# Designing a minibinder against a TPM domain-containing protein

The target is a TPM domain-containing protein from Gammaproteobacteria, possibly a single domain of it: MKRLLAILLSMLLPPASTAQQPAWETDPTETEVGIHVIPNFGDDPVIHSPDIDEAAVRSALQSVDWVNGFHQVVVVLSPGTSMEVGGSLDPEHGLSAMYRNRREGIAAVTREAPETLGDLEAILLAFIEPGDGWQQVQAFNFHYGVR

The starting binder has 94 residues: KKLELKVVFGNGTEVTVKAKIDDDIKIGEVVEVDPEVKTDNPDVKPDDIKVYVKKKDDDKVKVFITDTKTKYNAYVEVDLKKNGVEVTLGEASV

The site spans a strand surface of the target, including Q72, E84 and S96, and the loops around N40–D43, F70, P91–G94 and R111–A113. The binder meets it mainly with strands 5, 6 and 7. All structures and outcomes here are computed predictions about the interface, with nothing measured.

Each mutant is built on the best design so far, the incumbent, and compared with it. Mutations always refer to binder residues.

## The N40–D43 loop

K54M replaces a strand 5 lysine that hydrogen-bonds to the backbone of target N40 and F41, rests against F41 and forms a salt bridge with D43. The mutant is expected to be a much weaker binder. No reliable pose emerges, probably because methionine offers neither a positive charge nor a side-chain donor for this loop.

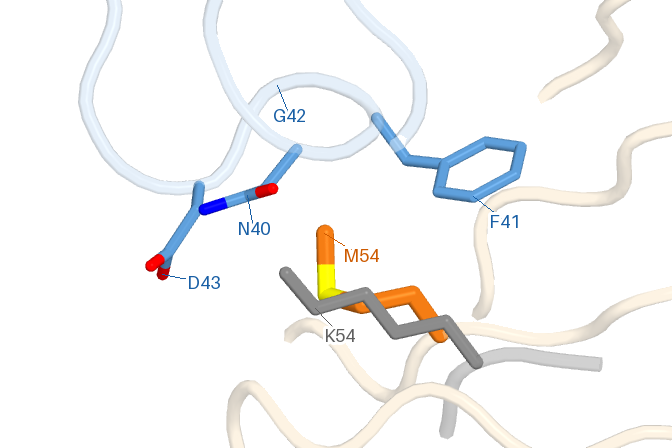
K54M beside target N40–D43, with the old side chain gray, the new one orange and target residues blue. The close-ups each come from a single predicted structure, whose polar contacts are dashed; the text counts only contacts that most of the models share.

## The surface around M98

E91Y changes a loop glutamate that lies against target V146. A much stronger binder is expected, and it becomes the incumbent. The pose shifts and the tyrosine settles on target M98 and V109, a nonpolar patch that plausibly suits an aromatic ring.

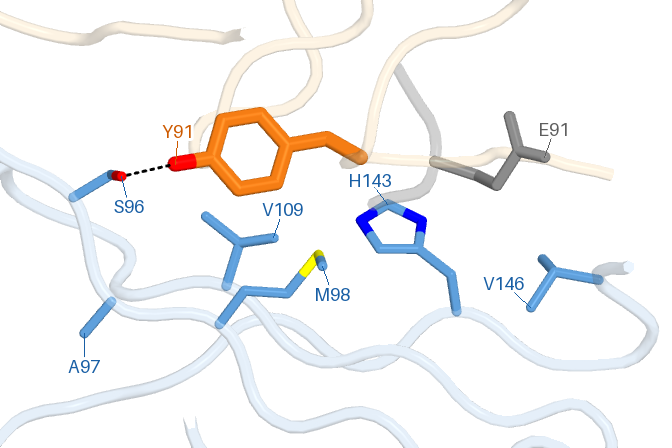
E91Y with target M98, V109, H143 and V146.

Next door, A92H alters an alanine that only grazes target R100. This mutant is expected to bind more weakly. The histidine finds no lasting contact and the pose moves, so the added bulk may disturb how the loop sits.

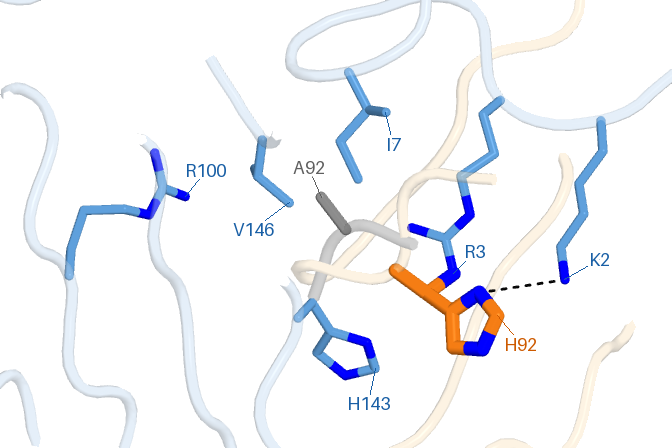
A92H with target R100, H143 and V146.

## Around F70, F41 and E92

Y75I replaces a strand 7 tyrosine that packs against target F70, Q72, E84 and G86 and hydrogen-bonds to E84. Predicted binding is far weaker. Isoleucine keeps F70 and Q72 but loses E84 and G86, and in the shifted pose binder Y91 trades target M98 for H143. The shorter, branched side chain probably cannot reproduce the fit of tyrosine's ring and hydroxyl.

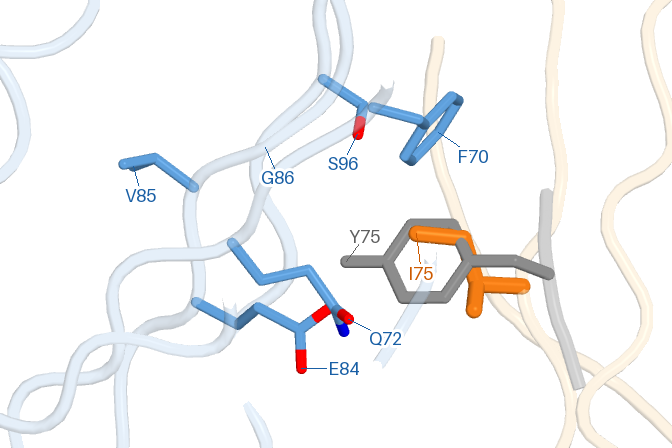
Y75I with target F70, Q72, E84 and G86.

V30F enlarges a strand 3 valine that touches target F41. The result is expected to be a much weaker binder. Phenylalanine still reaches F41, but the pose shifts and binder T66 loses its hydrogen bond to the target H93 backbone, suggesting too little room for a ring.

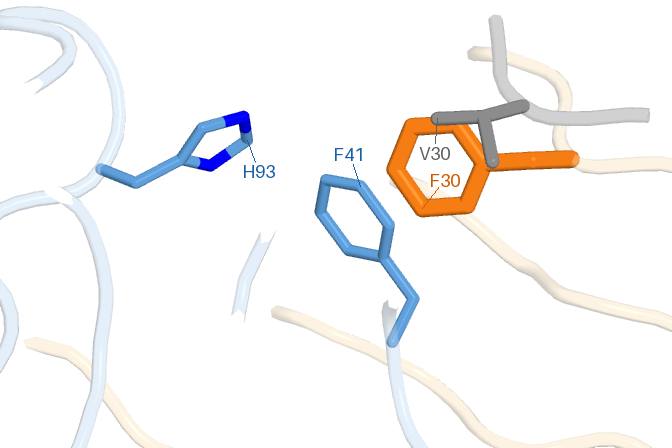
V30F with target F41 and H93.

In K50R, the original strand 5 lysine just brushes target E92. Expected binding falls sharply. Arginine holds no steady target contact and the pose moves, although binder Y52 gains packing on target F41. The contacts do not explain so large a loss.

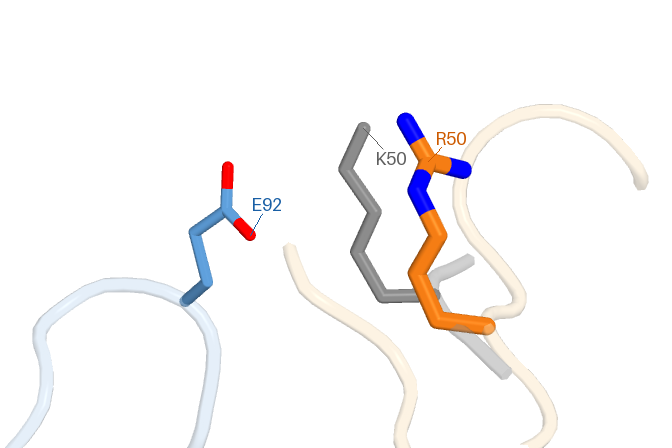
K50R near target E92.

F64V shrinks a strand 6 phenylalanine that lies against target F41 and F70. This mutant is expected to be a far weaker binder. Valine touches the same residues, but likely covers much less of their aromatic surface.

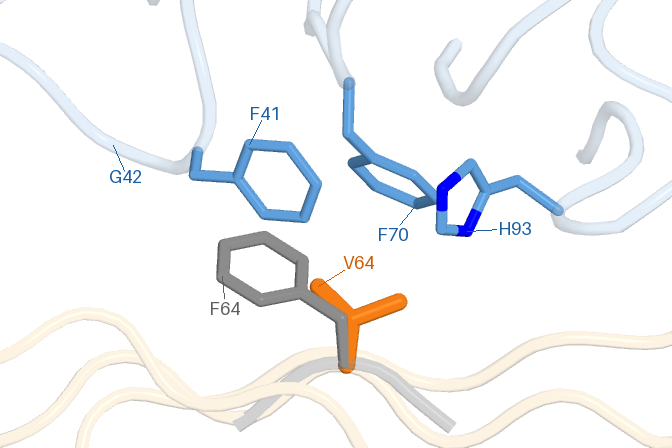
F64V with target F41, G42, F70 and H93.

K54Y returns to the lysine that bonds to the target N40 backbone, packs on F41 and pairs with D43. The prediction is for much weaker binding. As with methionine, the binder finds no dependable pose. A hydroxyl on a rigid, neutral ring is apparently no substitute for a flexible, positively charged donor.

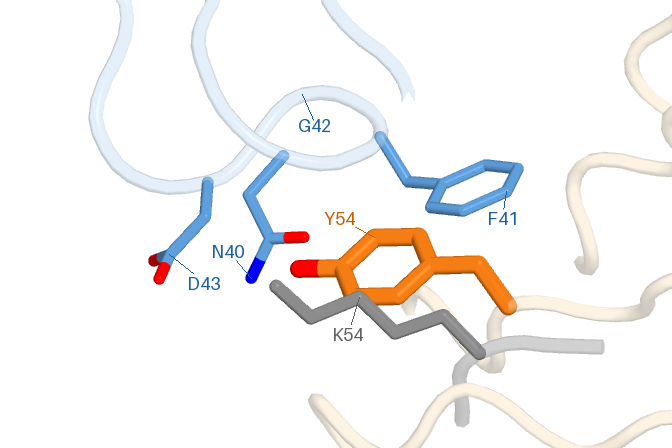
K54Y beside target N40, F41, G42 and D43.

## The binder loop at 91 and 92

Y91F removes the hydroxyl from the tyrosine resting on target M98 and V109. It is expected to be a stronger binder and takes over as the incumbent. Phenylalanine keeps both contacts, so the gain may come from no longer holding a polar group against a greasy patch.

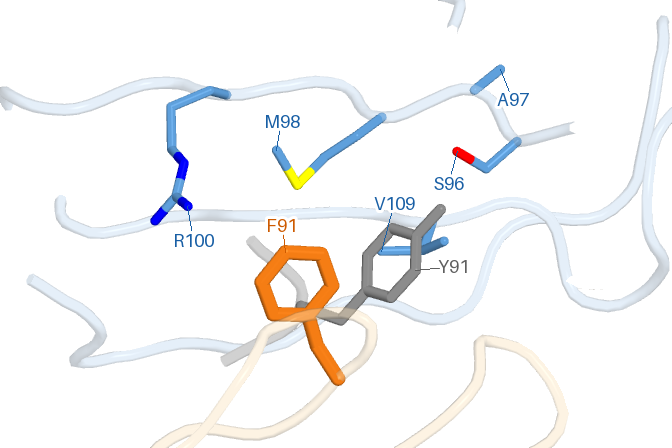
Y91F with target M98, R100 and V109.

A92V changes an alanine that has no persistent target contact in this incumbent. A weaker binder is expected. Valine makes no steady contact either. Together with the histidine result, this hints that the loop prefers a small residue here.

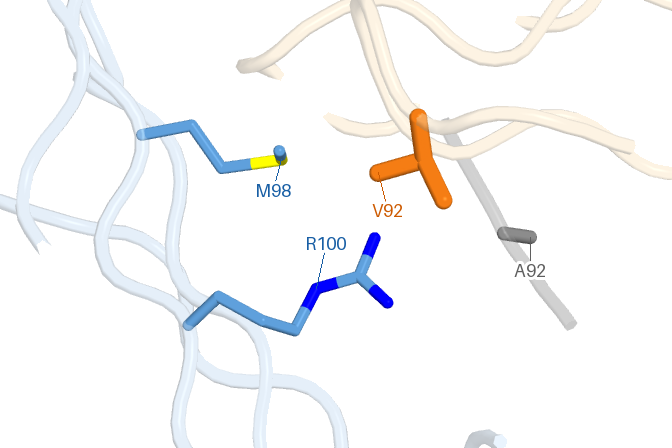
A92V near target M98 and R100, with the old binder laid onto the new pose.

## Strand 5 and the target loops

Y52K replaces a tyrosine that hydrogen-bonds to target E92 and leans on H93. Expected binding is about the same, so the incumbent stays. Lysine forms a salt bridge with E92 and both bonds to and packs on H93. Meanwhile, binder K71 and N73 lose contact with target L95, and N73 loses its bond to the G86 backbone, which may cancel the gain.

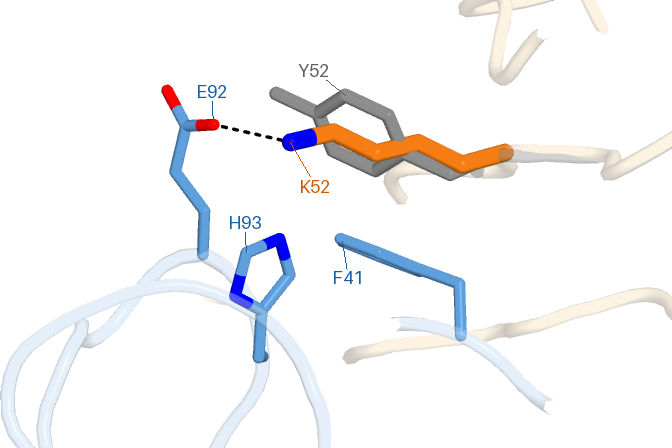
Y52K with target F41, E92 and H93.

K54R swaps the lysine that engages target N40, F41 and D43 for another basic residue. The mutant is expected to be an equally good binder, near enough, and is not adopted. Arginine bonds to the N40 and F41 backbone and packs along F41, G42 and D43, though without the salt bridge. A long, positive hydrogen-bond donor seems to be what this loop needs.

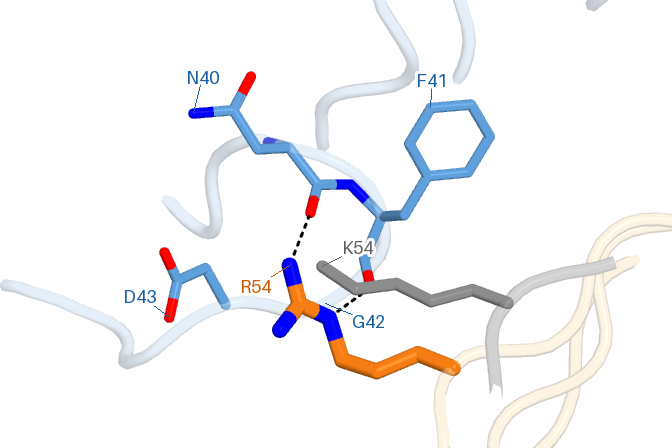
K54R beside target N40, F41, G42 and D43.

## Strand 7 and the periphery

Y75W puts a larger ring in place of the tyrosine that packs on target F70, Q72, E84 and G86 and bonds to E84. It is expected to be a much weaker binder. Tryptophan preserves all these contacts, but binder T66 loses its bonds to the target E92 and H93 backbone, and binder K71 loses its backbone bond with L95 while gaining one to P91. The extra bulk probably unseats the neighboring strands.

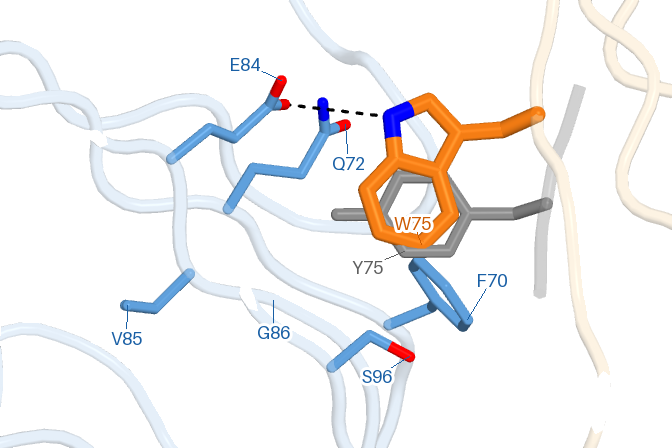
Y75W with target F70, Q72, E84 and G86.

K2E reverses the charge of a strand 1 residue with no steady target contact. Predicted binding is essentially unchanged, and the incumbent stands. The glutamate also stays clear of the target, which likely explains the indifference.

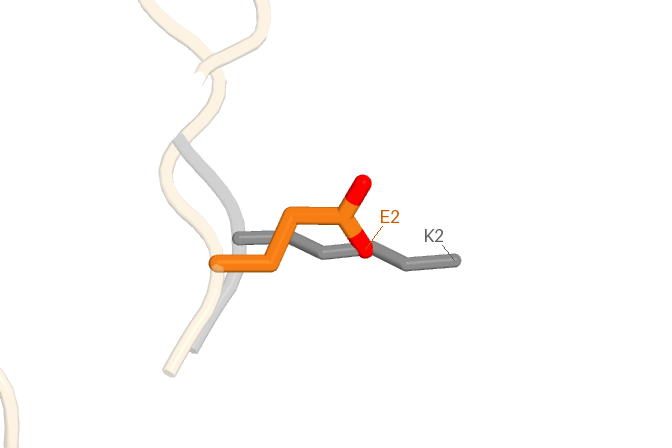
K2E, with no target residue close enough to be drawn.

Y72Q replaces a strand 7 tyrosine lying across target E112 and A113. The mutant is expected to be a stronger binder and is the new incumbent. Glutamine gives up that packing and hydrogen-bonds to the target R111 backbone. A slimmer, flexible amide may suit this polar loop better than a ring.

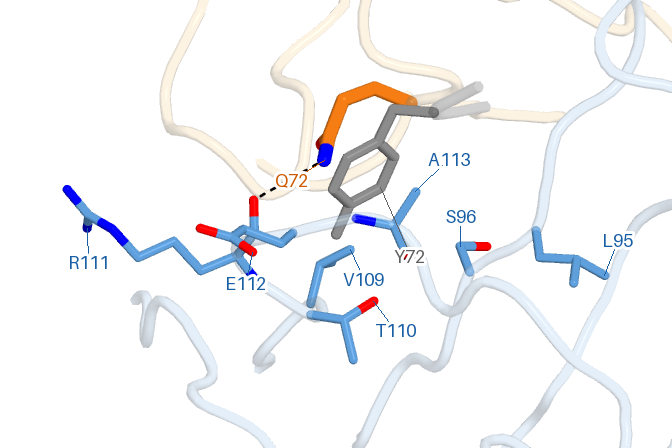
Y72Q with target R111, E112 and A113.

F91E restores the starting glutamate in place of a phenylalanine that now touches target M98, R100, A107, A108, V109 and H143. Expected binding hardly changes, and F91 is retained. This time glutamate forms a salt bridge with target R102, and binder Y75 gains packing on target G86. These may offset the lost packing, so the ring's earlier advantage appears to depend on the pose and the rest of the binder.

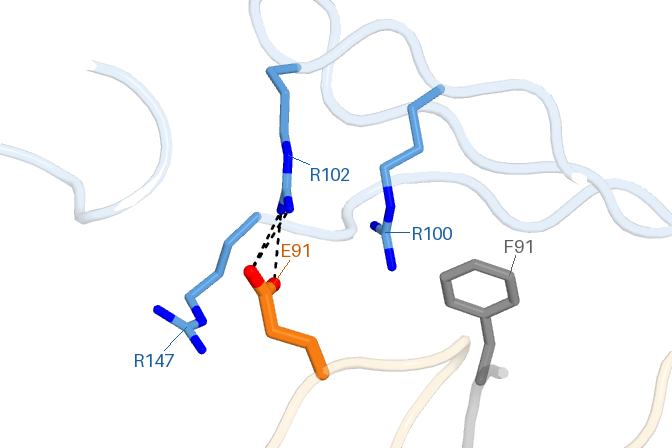
F91E with target R100, R102 and R147, with the old binder laid onto the new pose.

N11Q lengthens a loop asparagine that lightly touches target T110, R111 and N141. A far weaker binder is expected. Glutamine packs on R111 and forms a backbone-to-backbone hydrogen bond with it, while binder N73 loses its bond to the target G86 backbone. That exchange may contribute, but does not clearly account for so large a drop.

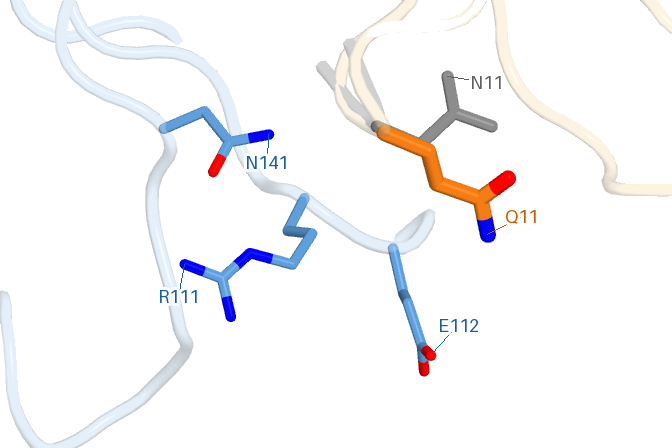
N11Q with target R111, E112 and N141.

## The resulting design

The best design carries Y72Q+E91F, with phenylalanine reached by way of tyrosine. It is expected to be a much stronger binder than the start, and its interface is predicted with confidence.

Its sequence is: KKLELKVVFGNGTEVTVKAKIDDDIKIGEVVEVDPEVKTDNPDVKPDDIKVYVKKKDDDKVKVFITDTKTKQNAYVEVDLKKNGVEVTLGFASV

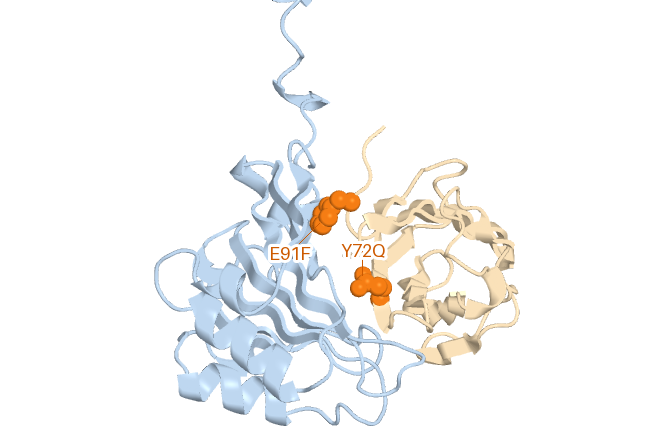
The final complex, with the target pale blue, the binder pale orange and the side chains that differ from the start as orange spheres.

## What the target wants

The predictions favor lysine or arginine at binder position 54, facing the target N40–D43 loop. They favor a compact valine at 30 and a full phenylalanine ring at 64 against target F41, with F64 also covering F70. Position 75 does best with tyrosine, which reaches target E84 without tryptophan's bulk. Binder T66 and N73 supply hydrogen bonds to the target backbone, though neither is tested by mutation.

Toward the edges, the predictions favor glutamine at 72 for the target R111 backbone and phenylalanine at 91 for the M98 and V109 patch. Glutamate at 91 does about as well in the Y72Q background, where it pairs with target R102. Position 52 accepts tyrosine or lysine beside target E92.

The changes to avoid are neutral residues at 54, a smaller side chain at 64, resizing 75 and added bulk at 30 or 92. Even the conservative K50R and N11Q are strongly disfavored, so light contact with the target does not mean a position is free to change.